User: I'd like to learn what makes a small binder better against one target, a DUF1850 domain-containing protein (the chain may be a single domain of it).
Target sequence: MIGLCLMLAAGVNIVRLDLPDGRFGLRWVHSIEKVEWQEDWRADGTGLSLTLARIKGSGAGMEPPEGARLRDGWYEWRPGVPPLPRLILGRSDAVADHVLCIGGDCRPLWAYIAGTNPVTLEPCHAP
Starting binder: RSKLEEAFESFRQFLIRMGINVSEDEAEKAFEKFLDLVGDKKDEIIQNYAGYDEFWDEIKKILKQ

In silico complex, binder last:
């Protein structure tokens, strides 16, 4: 079964999480426009794939990619990018953390790995 | 890997997350111009990899050049 590994740089402190159907979500608030971003991700043998992205709002102040569609107050699009072998997420005292959602359970990255250093996500096998 | 290399990797991934498809060379040139633009914040950004969204309007302008 594929899972998600969270780690600090230099391979320190690995947290292993089970992924139902290989899926997880990321939510974050844009620092300038103060609008919520949501991303749907999938982990599998090819890496981490961003399958859907959405921005809450009317689209004012933030220009979504070409082809985005408005749906229930969200601009939504499918990024057509190859899978990533890992995803590096920045953290700092000055900005709100990314929120990681698995199976409807949403927690900030801080709840899994404390501190303000960046967190790297990788697909990994569950124990 | 150096902090600078990881900062560039995270910057390139941010572009991908925003739906931007550019070559690695184009992304690297944009990253260099971006670091020049942010001036005093350069060291903070390289240390924590946070802040690319804060300057997204400026990054878009760099990419259109």
């Amino acid at each position: 079964m594929i899972g998600l590994c969270l780690m600090l740089a230099a391979g320190v402190n690995i947290v292993r999480l089970d992924l139902p159907d290989g899926r997880f979500g990321l939510r974050w608030v844009h620092s300038i426009e103060k609008v919520e971003w949501q991303e749907d991700w999938r982990a599998d043998g090819t890496g981490l794939s961003l399958t859907l992205a959405r921005i809450k709002g009317s689209g004012a102040g933030m220009e979504p990619p070409e082809g985005a569609r408005l749906r229930d107050g969200w601009y939504e699009w499918r990024p057509g990018v190859p899978p990533l072998p890992r995803l590096i997420l920045g953290r700092s005292d000055a900005v709100a953390d990314h929120v990681l959602c698995i199976g409807g359970d949403c927690r900030p990255l801080w709840a899994y790995i404390a501190g303000t250093n960046p967190v790297t996500l990788e697909p990994c096998h569950a124990p | 890997r150096s902090k600078l290399e990881e900062a560039f990797e995270s910057f390139r991934q941010f572009l991908i997350r925003m739906g931007i498809n550019v070559s690695e060379d184009e992304a690297e040139k944009a990253f260099e111009k971006f670091l020049d633009l942010v001036g005093d914040k350069k060291d903070e950004i390289i240390q924590n990899y946070a802040g690319y969204d804060e300057f997204w309007d400026e990054i878009k302008k760099i990419l259109k050049q």
How does the starting design sit?

Expert: Mostly through its first helix, with help from the third helix and the loops around it. On that first helix, the binder's Glu9 forms a salt bridge with the target's Arg86, Gln13 reaches the backbone of Arg86 and Ile88, and Arg17 pairs with Glu39. Met18 rests on Trp28 and Trp37. Further along, the binder's Asn48 pairs backbone to backbone with Arg91, and Asp53 bonds with His30 and Ser31. Structures and outcomes alike are computed: a structure prediction model's scoring of the interface decides each call on binding, and nothing here is measured. Whether any of these designs really binds is unknown.

User: Take a first mutant: phenylalanine 14 to aspartate, isoleucine 16 to leucine and asparagine 48 to arginine. Phe14 has no steady target contact, Ile16 packs against Val81, and Asn48 pairs with Arg91 and touches Ser92. Is this a worse binder than the template?

Expert: Yes, it is predicted to bind far worse, so the template stays. The model no longer places the binder confidently, which leaves no new contacts to read. One likely contributor is Arg48, which brings a positive charge towards the target's own Arg91, but the three mutations can't be separated.

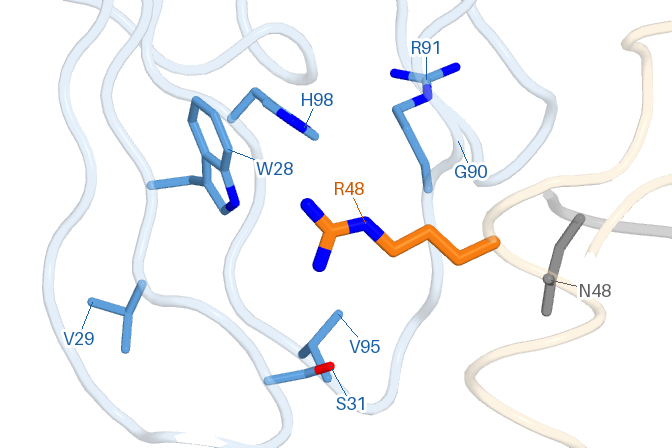
Close-up of asparagine 48 to arginine, old side chain in gray and new one in orange, with target residues including Arg91 and Val95 in blue. Each close-up shows one of several predicted models, with close polar atoms joined by dashes; only those that persist from model to model count as bonds in the text.

User: Next, tyrosine 49 to alanine with phenylalanine 55 to tyrosine. Tyr49 lies in a loop against Ile88 and Pro118; Phe55 has no steady contact with the target. Is this mutant a weaker or stronger partner?

Expert: Apparently neither; predicted binding is about the same, and the template is kept. Ala49 still touches Pro118, and the binder's Glu6 now packs against Ile88 and Pro118. That new contact may make up for the lost tyrosine ring. Tyr55 makes no steady contact either.

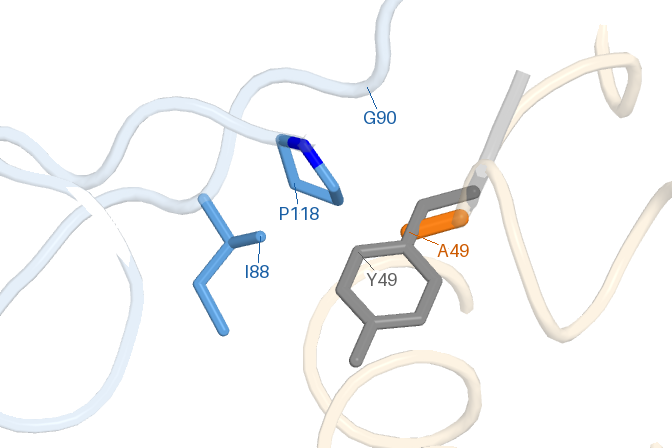
Close-up of tyrosine 49 to alanine, with target residues Ile88, Gly90 and Pro118.

User: Now arginine 17 to tyrosine and methionine 18 to phenylalanine. Arg17 packs on Trp41 and Leu50, forms a salt bridge with Glu39 and hydrogen-bonds to His98, while Met18 sits on two tryptophans, Trp28 and Trp37. Briefly: this pair and binding?

Expert: Impairs it, and by a large margin, according to the prediction. The template is unchanged. The binder loses its confident placement, so what Tyr17 and Phe18 would touch is unclear. Tyrosine has no positive charge to offer Glu39, which probably hurts; Phe18's share is unknown.

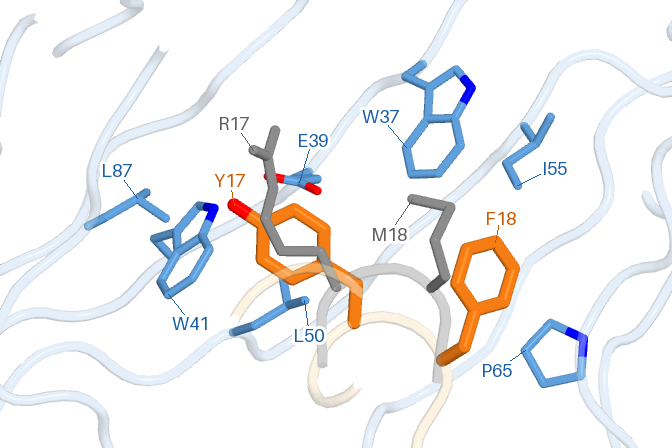
Close-up of arginine 17 to tyrosine and methionine 18 to phenylalanine, with target residues including Trp37, Glu39 and Trp41.

User: What about a milder change at 17: arginine to glutamine, with glutamine 13 to isoleucine and aspartate 53 to serine? Gln13 packs on Leu84 and Leu87 and bonds to the backbone of Arg86 and Ile88. Asp53 bonds to His30 through its own backbone and to Ser31 through its side chain. Does this mutant bind worse than the template?

Expert: Yes, far worse, as predicted, and the template stands. Again there is no trustworthy pose to inspect. Gln17 is polar but neutral, so the charge pairing with Glu39 is gone, and Ile13 can't replace glutamine's hydrogen bonds. Either loss could matter, and so could Ser53.

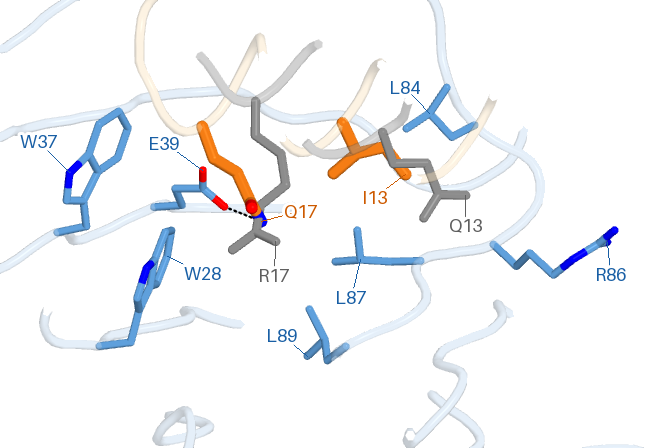
Close-up of arginine 17 to glutamine and glutamine 13 to isoleucine, with target residues including Glu39, Leu84 and Arg86.

User: Then try a greasy residue there: arginine 17 to methionine, plus phenylalanine 14 to histidine, a position without steady target contact. Is the result a weaker or stronger partner?

Expert: Weaker, it appears from the prediction, though this time the binder still docks. The template remains. Met17 packs on Trp28, Glu39, Leu87 and Leu89, but its salt bridge and the bond to His98 are gone. Elsewhere, Ser10 gains a bond to the backbone of Ile88, and Met18 and Trp56 both reach His30. The extra packing probably doesn't repay the lost charge pairing. His14 still touches nothing steadily.

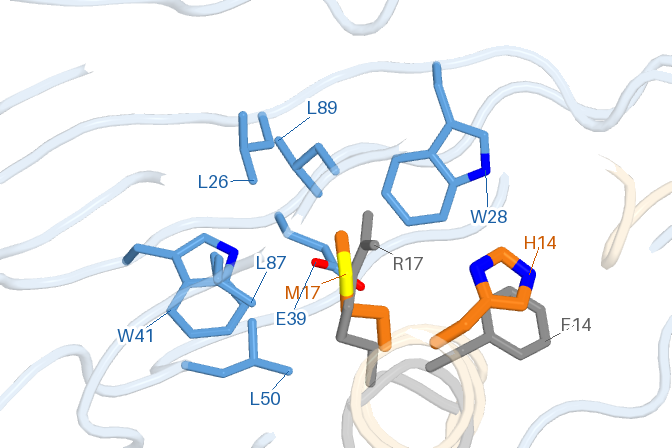
Close-up of arginine 17 to methionine and phenylalanine 14 to histidine, with target residues including Trp28, Glu39 and Leu89.

User: Consider serine 10 to glutamate, tyrosine 49 to glutamate and aspartate 53 to tyrosine. Ser10 and Tyr49 both lie against Ile88, Tyr49 also touches Pro118, and Asp53 holds His30 and Ser31. Briefly: this mutant and binding?

Expert: Impairs it badly, by the prediction, so the template carries on. No reliable set of contacts survives. Two new negative charges next to greasy Ile88 are a plausible cause, but bulky Tyr53 arrives with them and may be just as much to blame.

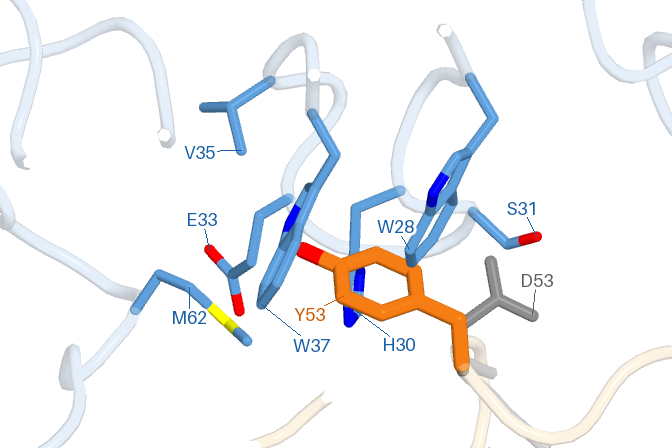
Close-up of aspartate 53 to tyrosine, the mutant laid onto the earlier design's pose, with target residues including His30, Ser31 and Trp37.

User: And a close relative at that position: aspartate 53 to asparagine, with lysine 60 to leucine? Lys60 only grazes Glu63. Is this a worse binder than the template?

Expert: No, it is predicted to bind about the same; the template is retained. Asn53 loses the backbone bond to His30, but its side chain bonds to Ser31 and to the backbone of Val29 and Ser31. Asparagine is close to aspartate in size and still polar, which may be why it is tolerated. Leu60 has no steady contact, Phe14 gains Trp28, and Glu54 lets go of Ile32.

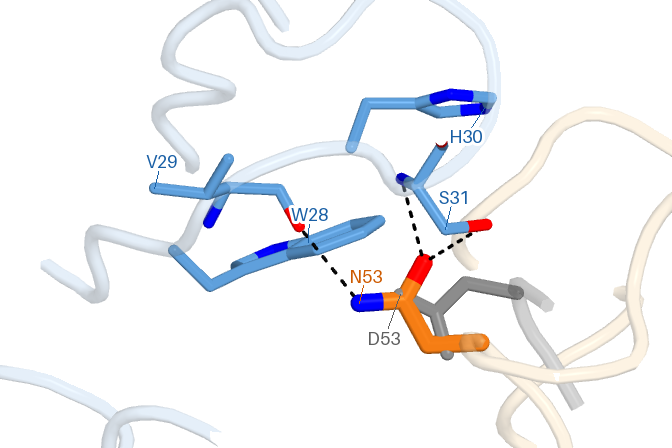
Close-up of aspartate 53 to asparagine, with target residues Trp28, Val29, His30 and Ser31.

User: Two small swaps now: serine 10 to alanine, where serine packs on Ile88, and asparagine 48 to threonine, where asparagine pairs with Arg91 and touches Ser92. Weaker or stronger partner?

Expert: Apparently neither, by the prediction, and the template doesn't change. Ala10 still packs on Ile88, and Thr48 keeps both the backbone pairing with Arg91 and the touch on Ser92. Both replacements are small, which probably lets the contacts carry over.

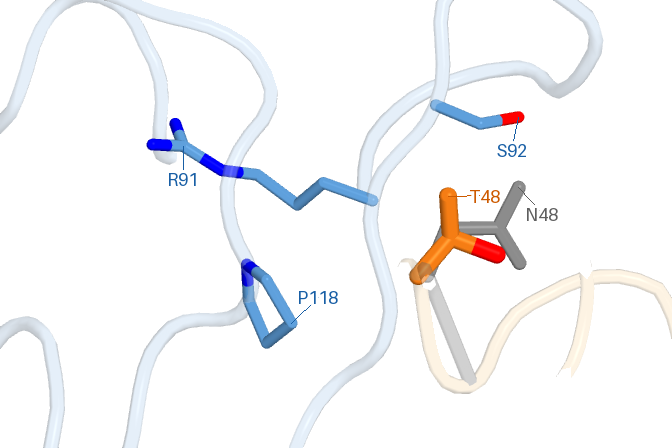
Close-up of asparagine 48 to threonine, with target residues Arg91, Ser92 and Pro118.

User: Suppose tyrosine 49 becomes glutamate and aspartate 53 becomes leucine. The first gives up a ring on Ile88 and Pro118, the second a side chain bonded to Ser31. Briefly: effect on binding?

Expert: Impairs it, with a large predicted drop. The template holds. The model finds no dependable placement. Leu53 can't hydrogen-bond through its side chain, a likely part of the problem, though Glu49 can't be cleared.

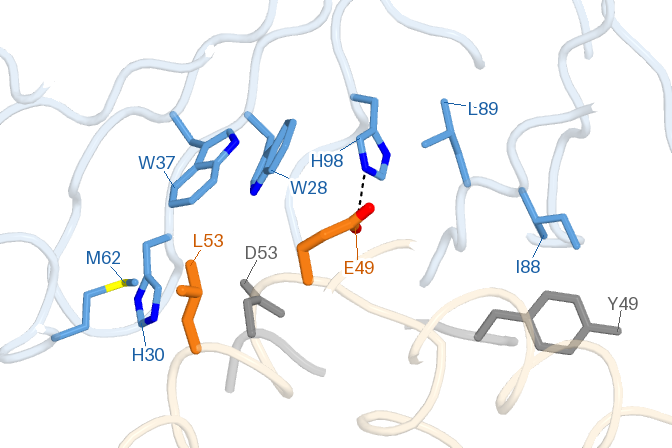
Close-up of aspartate 53 to leucine and tyrosine 49 to glutamate, with target residues including His30, Trp37 and Ile88.

User: Back to the first helix and its start: arginine 1 to methionine, serine 10 to valine and glutamine 13 to glutamate. Arg1 sits near the like-charged Arg86, Ser10 is on Ile88, and Gln13 bonds to the target's backbone between two leucine contacts. Is this mutant a worse binder than the template?

Expert: Yes, far worse in the prediction; the template is still the one to build on. The docked arrangement becomes uncertain. Glu13 puts a charge where a neutral side chain rested on Leu84 and Leu87, which may be costly, but Val10 changes at the same time.

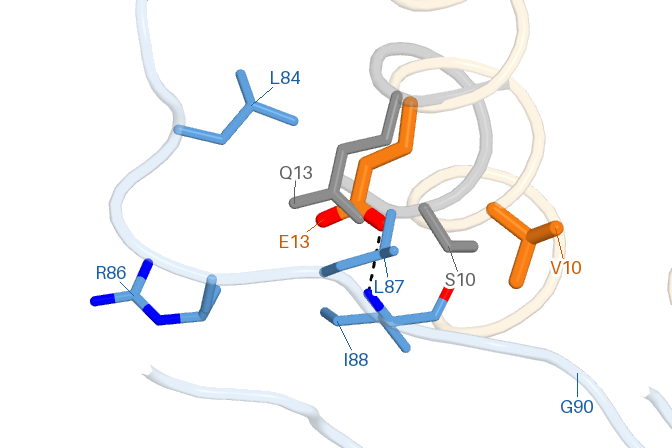
Close-up of glutamine 13 to glutamate and serine 10 to valine, with target residues including Leu84, Arg86 and Ile88.

User: Now glutamine 13 to leucine, aspartate 53 to glutamate and tryptophan 56 to valine, the tryptophan packing on Met62. Would this be a weaker or stronger partner?

Expert: Weaker, it appears, and predicted to be far so. The template stays. The binder shifts on the target: Leu13 packs on Pro85, Arg86 and Ile88, Glu53 on Trp28, and Val56 still on Met62. Ile16 trades Val81 for Leu84, and Glu54 gains a bond to Ser31. Lost are Arg17's bond to His98 and Asn48's pairing with Arg91. Leucine can't make Gln13's hydrogen bonds, which may encourage the shift, but Glu53 also gives up Asp53's bonds.

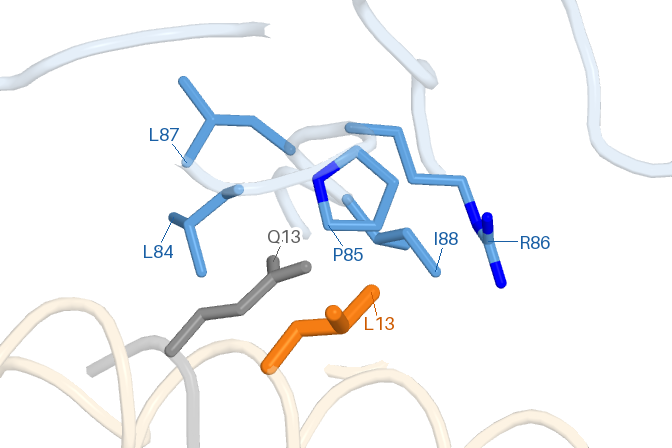
Close-up of glutamine 13 to leucine, with target residues Leu84, Pro85, Arg86, Leu87 and Ile88.

User: How about asparagine 48 to leucine with aspartate 53 to alanine? That touches the Arg91 pairing and the bonds to His30 and Ser31. Briefly: this mutant and binding?

Expert: Impairs it severely, according to the prediction, leaving the template as it is. The new contacts can't be trusted. Alanine has no polar group to reach Ser31, a probable loss; what Leu48 does remains open.

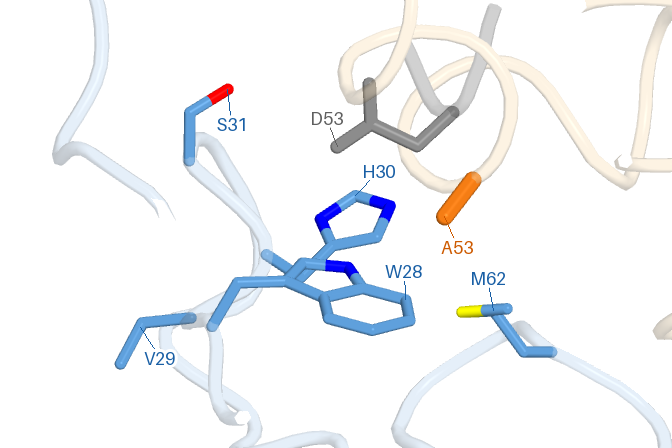
Close-up of aspartate 53 to alanine, with target residues including Trp28, His30 and Ser31.

User: Here's another triple: arginine 1 to methionine, tyrosine 49 to alanine and alanine 50 to isoleucine. Arg1 is near Arg86, Tyr49 packs on Ile88 and Pro118, and Ala50 only brushes Gly90, Arg91, Ser92 and Val95. Is it a worse binder than the template?

Expert: No, it is predicted to bind better, and it becomes the new template. Ile50 now packs on Gly90, Arg91 and Ser92, while Ala49 keeps Pro118. Glu6 reaches Ile88 and Pro118, and Ser10 bonds to the backbone of Ile88. Met1 barely meets Arg86. A larger greasy side chain at 50 probably helps, and removing a like charge near Arg86 may too; their shares are unknown.

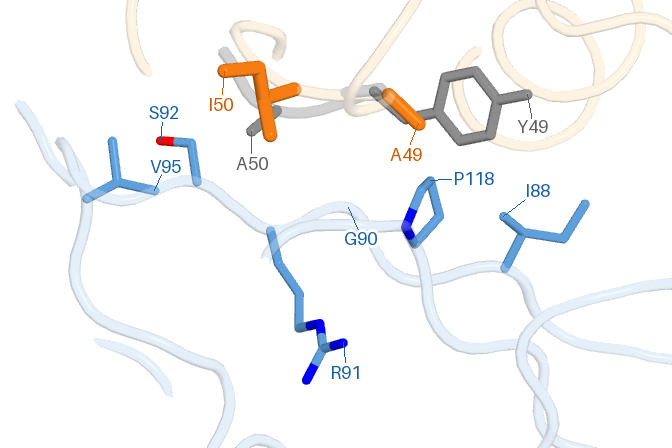
Close-up of alanine 50 to isoleucine and tyrosine 49 to alanine, with target residues including Gly90, Arg91 and Pro118.

User: From that new template, take lysine 3 to threonine, glutamate 6 to histidine and glutamate 9 to arginine. Lys3 grazes Asn117 and Pro118, Glu6 packs on Ile88 and Pro118, and Glu9 packs on Ile88 and pairs with Arg86. Weaker or stronger partner?

Expert: Weaker, it appears, by a large predicted margin, so the template with Met1, Ala49 and Ile50 stays. Arg9 still packs on Ile88 but now faces Arg86 with the same charge, the likeliest cause. His6 touches Ala9 and Ile88, and Thr3 has no steady contact.

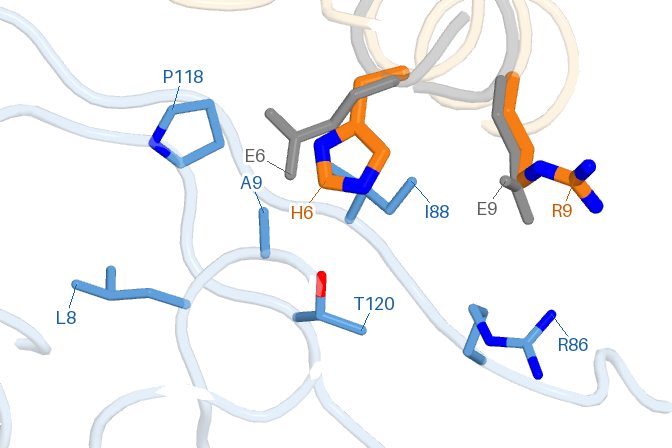
Close-up of glutamate 6 to histidine and glutamate 9 to arginine, with target residues including Ala9, Arg86 and Ile88.

User: And arginine 17 to alanine, with glutamate 44 to aspartate? In this template Arg17 packs on Trp28, Trp41 and Leu50 and still holds Glu39 and His98; Glu44 just brushes Ser92. Briefly: effect on binding?

Expert: Impairs it, with a large predicted loss, and the template is unchanged. A confident pose is lost. Alanine is short and uncharged, so it probably gives up both the packing and the salt bridge, though Asp44 isn't tested apart from it.

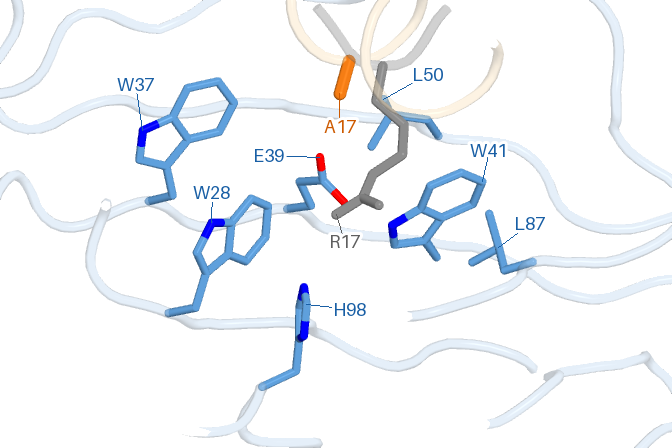
Close-up of arginine 17 to alanine, with target residues including Glu39, Trp41 and His98.

User: Try glutamine 13 to asparagine and asparagine 48 to tyrosine. Gln13 keeps its leucine packing and backbone bonds. Asn48 pairs with Arg91, packs on Ser92, and its side chain also bonds to the backbone of Arg91 and Thr116. Is this mutant a worse binder than the template?

Expert: No, the prediction has it binding better, and it takes over as the template. Asn13 still packs on Leu84 and Leu87 and bonds to the backbone of Ile88. Tyr48 keeps the backbone pairing and packs on Arg91, Ser92 and Thr116, while Glu9 adds packing on Arg86. The broad aromatic ring probably gains surface contact, but the two mutations aren't separated.

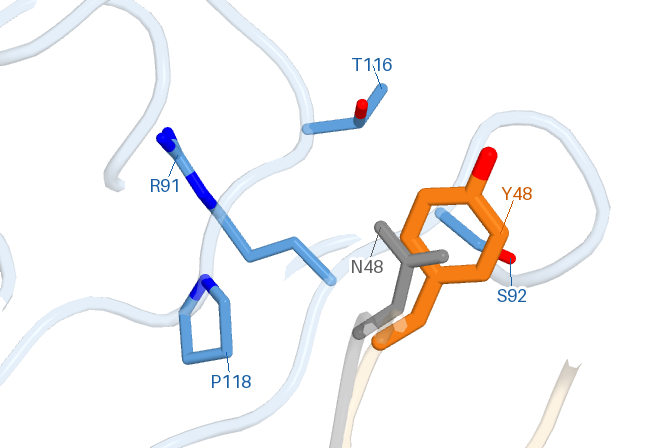
Close-up of asparagine 48 to tyrosine, with target residues Arg91, Ser92, Thr116 and Pro118.

User: On this template, serine 10 to proline and isoleucine 16 to lysine. Ser10 packs on Ile88 and bonds to its backbone; Ile16 packs on Val81 and Leu84. Would the mutant be a weaker or stronger partner?

Expert: Weaker, it appears, and far weaker by the prediction. The template keeps its place, and the mutant's own contacts can't be read with confidence. Proline tends to disrupt a helix, and lysine puts a charge among greasy neighbors; either could explain the fall.

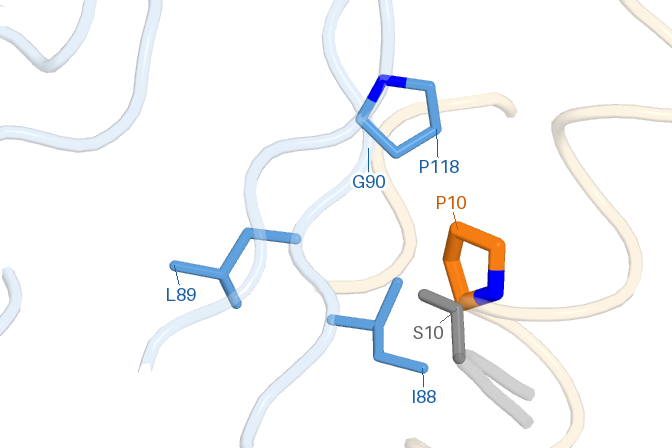
Close-up of serine 10 to proline, with target residues Ile88, Leu89, Gly90 and Pro118.

User: Which design is best overall, then?

Expert: The last template, with Met1, Asn13, Tyr48, Ala49 and Ile50. It is predicted to be far better than the starting design, with a confidently modelled interface.
Final binder: MSKLEEAFESFRNFLIRMGINVSEDEAEKAFEKFLDLVGDKKDEIIQYAIGYDEFWDEIKKILKQ

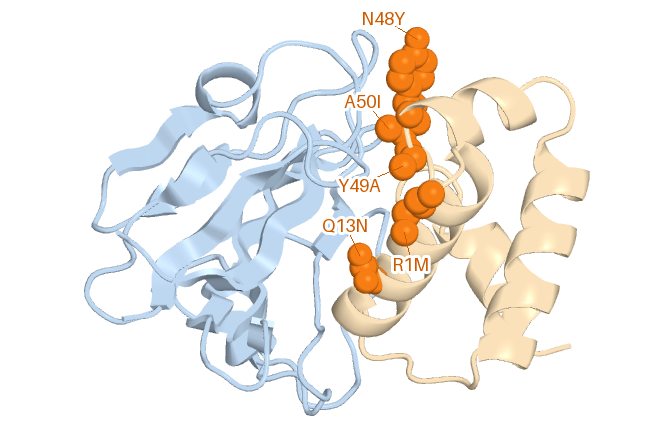
The whole final complex, target in pale blue and binder in pale orange, with the side chains that differ from the start as orange spheres.

User: What does this target want from a binder?

Expert: The predictions favor a first helix that matches charges and keeps its polar contacts. Position 17 wants arginine, for Glu39 and His98: tyrosine, glutamine, methionine and alanine all appear in weaker mutants. Position 9 wants an acid facing Arg86, and arginine there is best avoided. Position 13 suits a neutral, polar side chain, glutamine or asparagine, that can bond to the target's backbone while resting on leucines. Position 10 suits something small, serine or alanine, against Ile88. Position 16 faces Val81 and Leu84, so a greasy residue looks sensible, though even leucine appears in a failed combination.

Beyond that helix, position 53 favors aspartate, with asparagine tolerated, for the bonds around Ser31. Serine, alanine, leucine, tyrosine and glutamate all occur in much weaker mutants. At 48, tyrosine goes with a gain and threonine is neutral, while arginine and leucine accompany losses. Alanine at 49 is acceptable, but glutamate appears in two failures. Isoleucine at 50 accompanies a gain, packing beside Arg91.

Because the mutations come in groups, most of these are leanings rather than proofs. The safest reading is to keep Glu9, Arg17 and Asp53, and add contact around Arg91 and Ser92 without adding positive charge.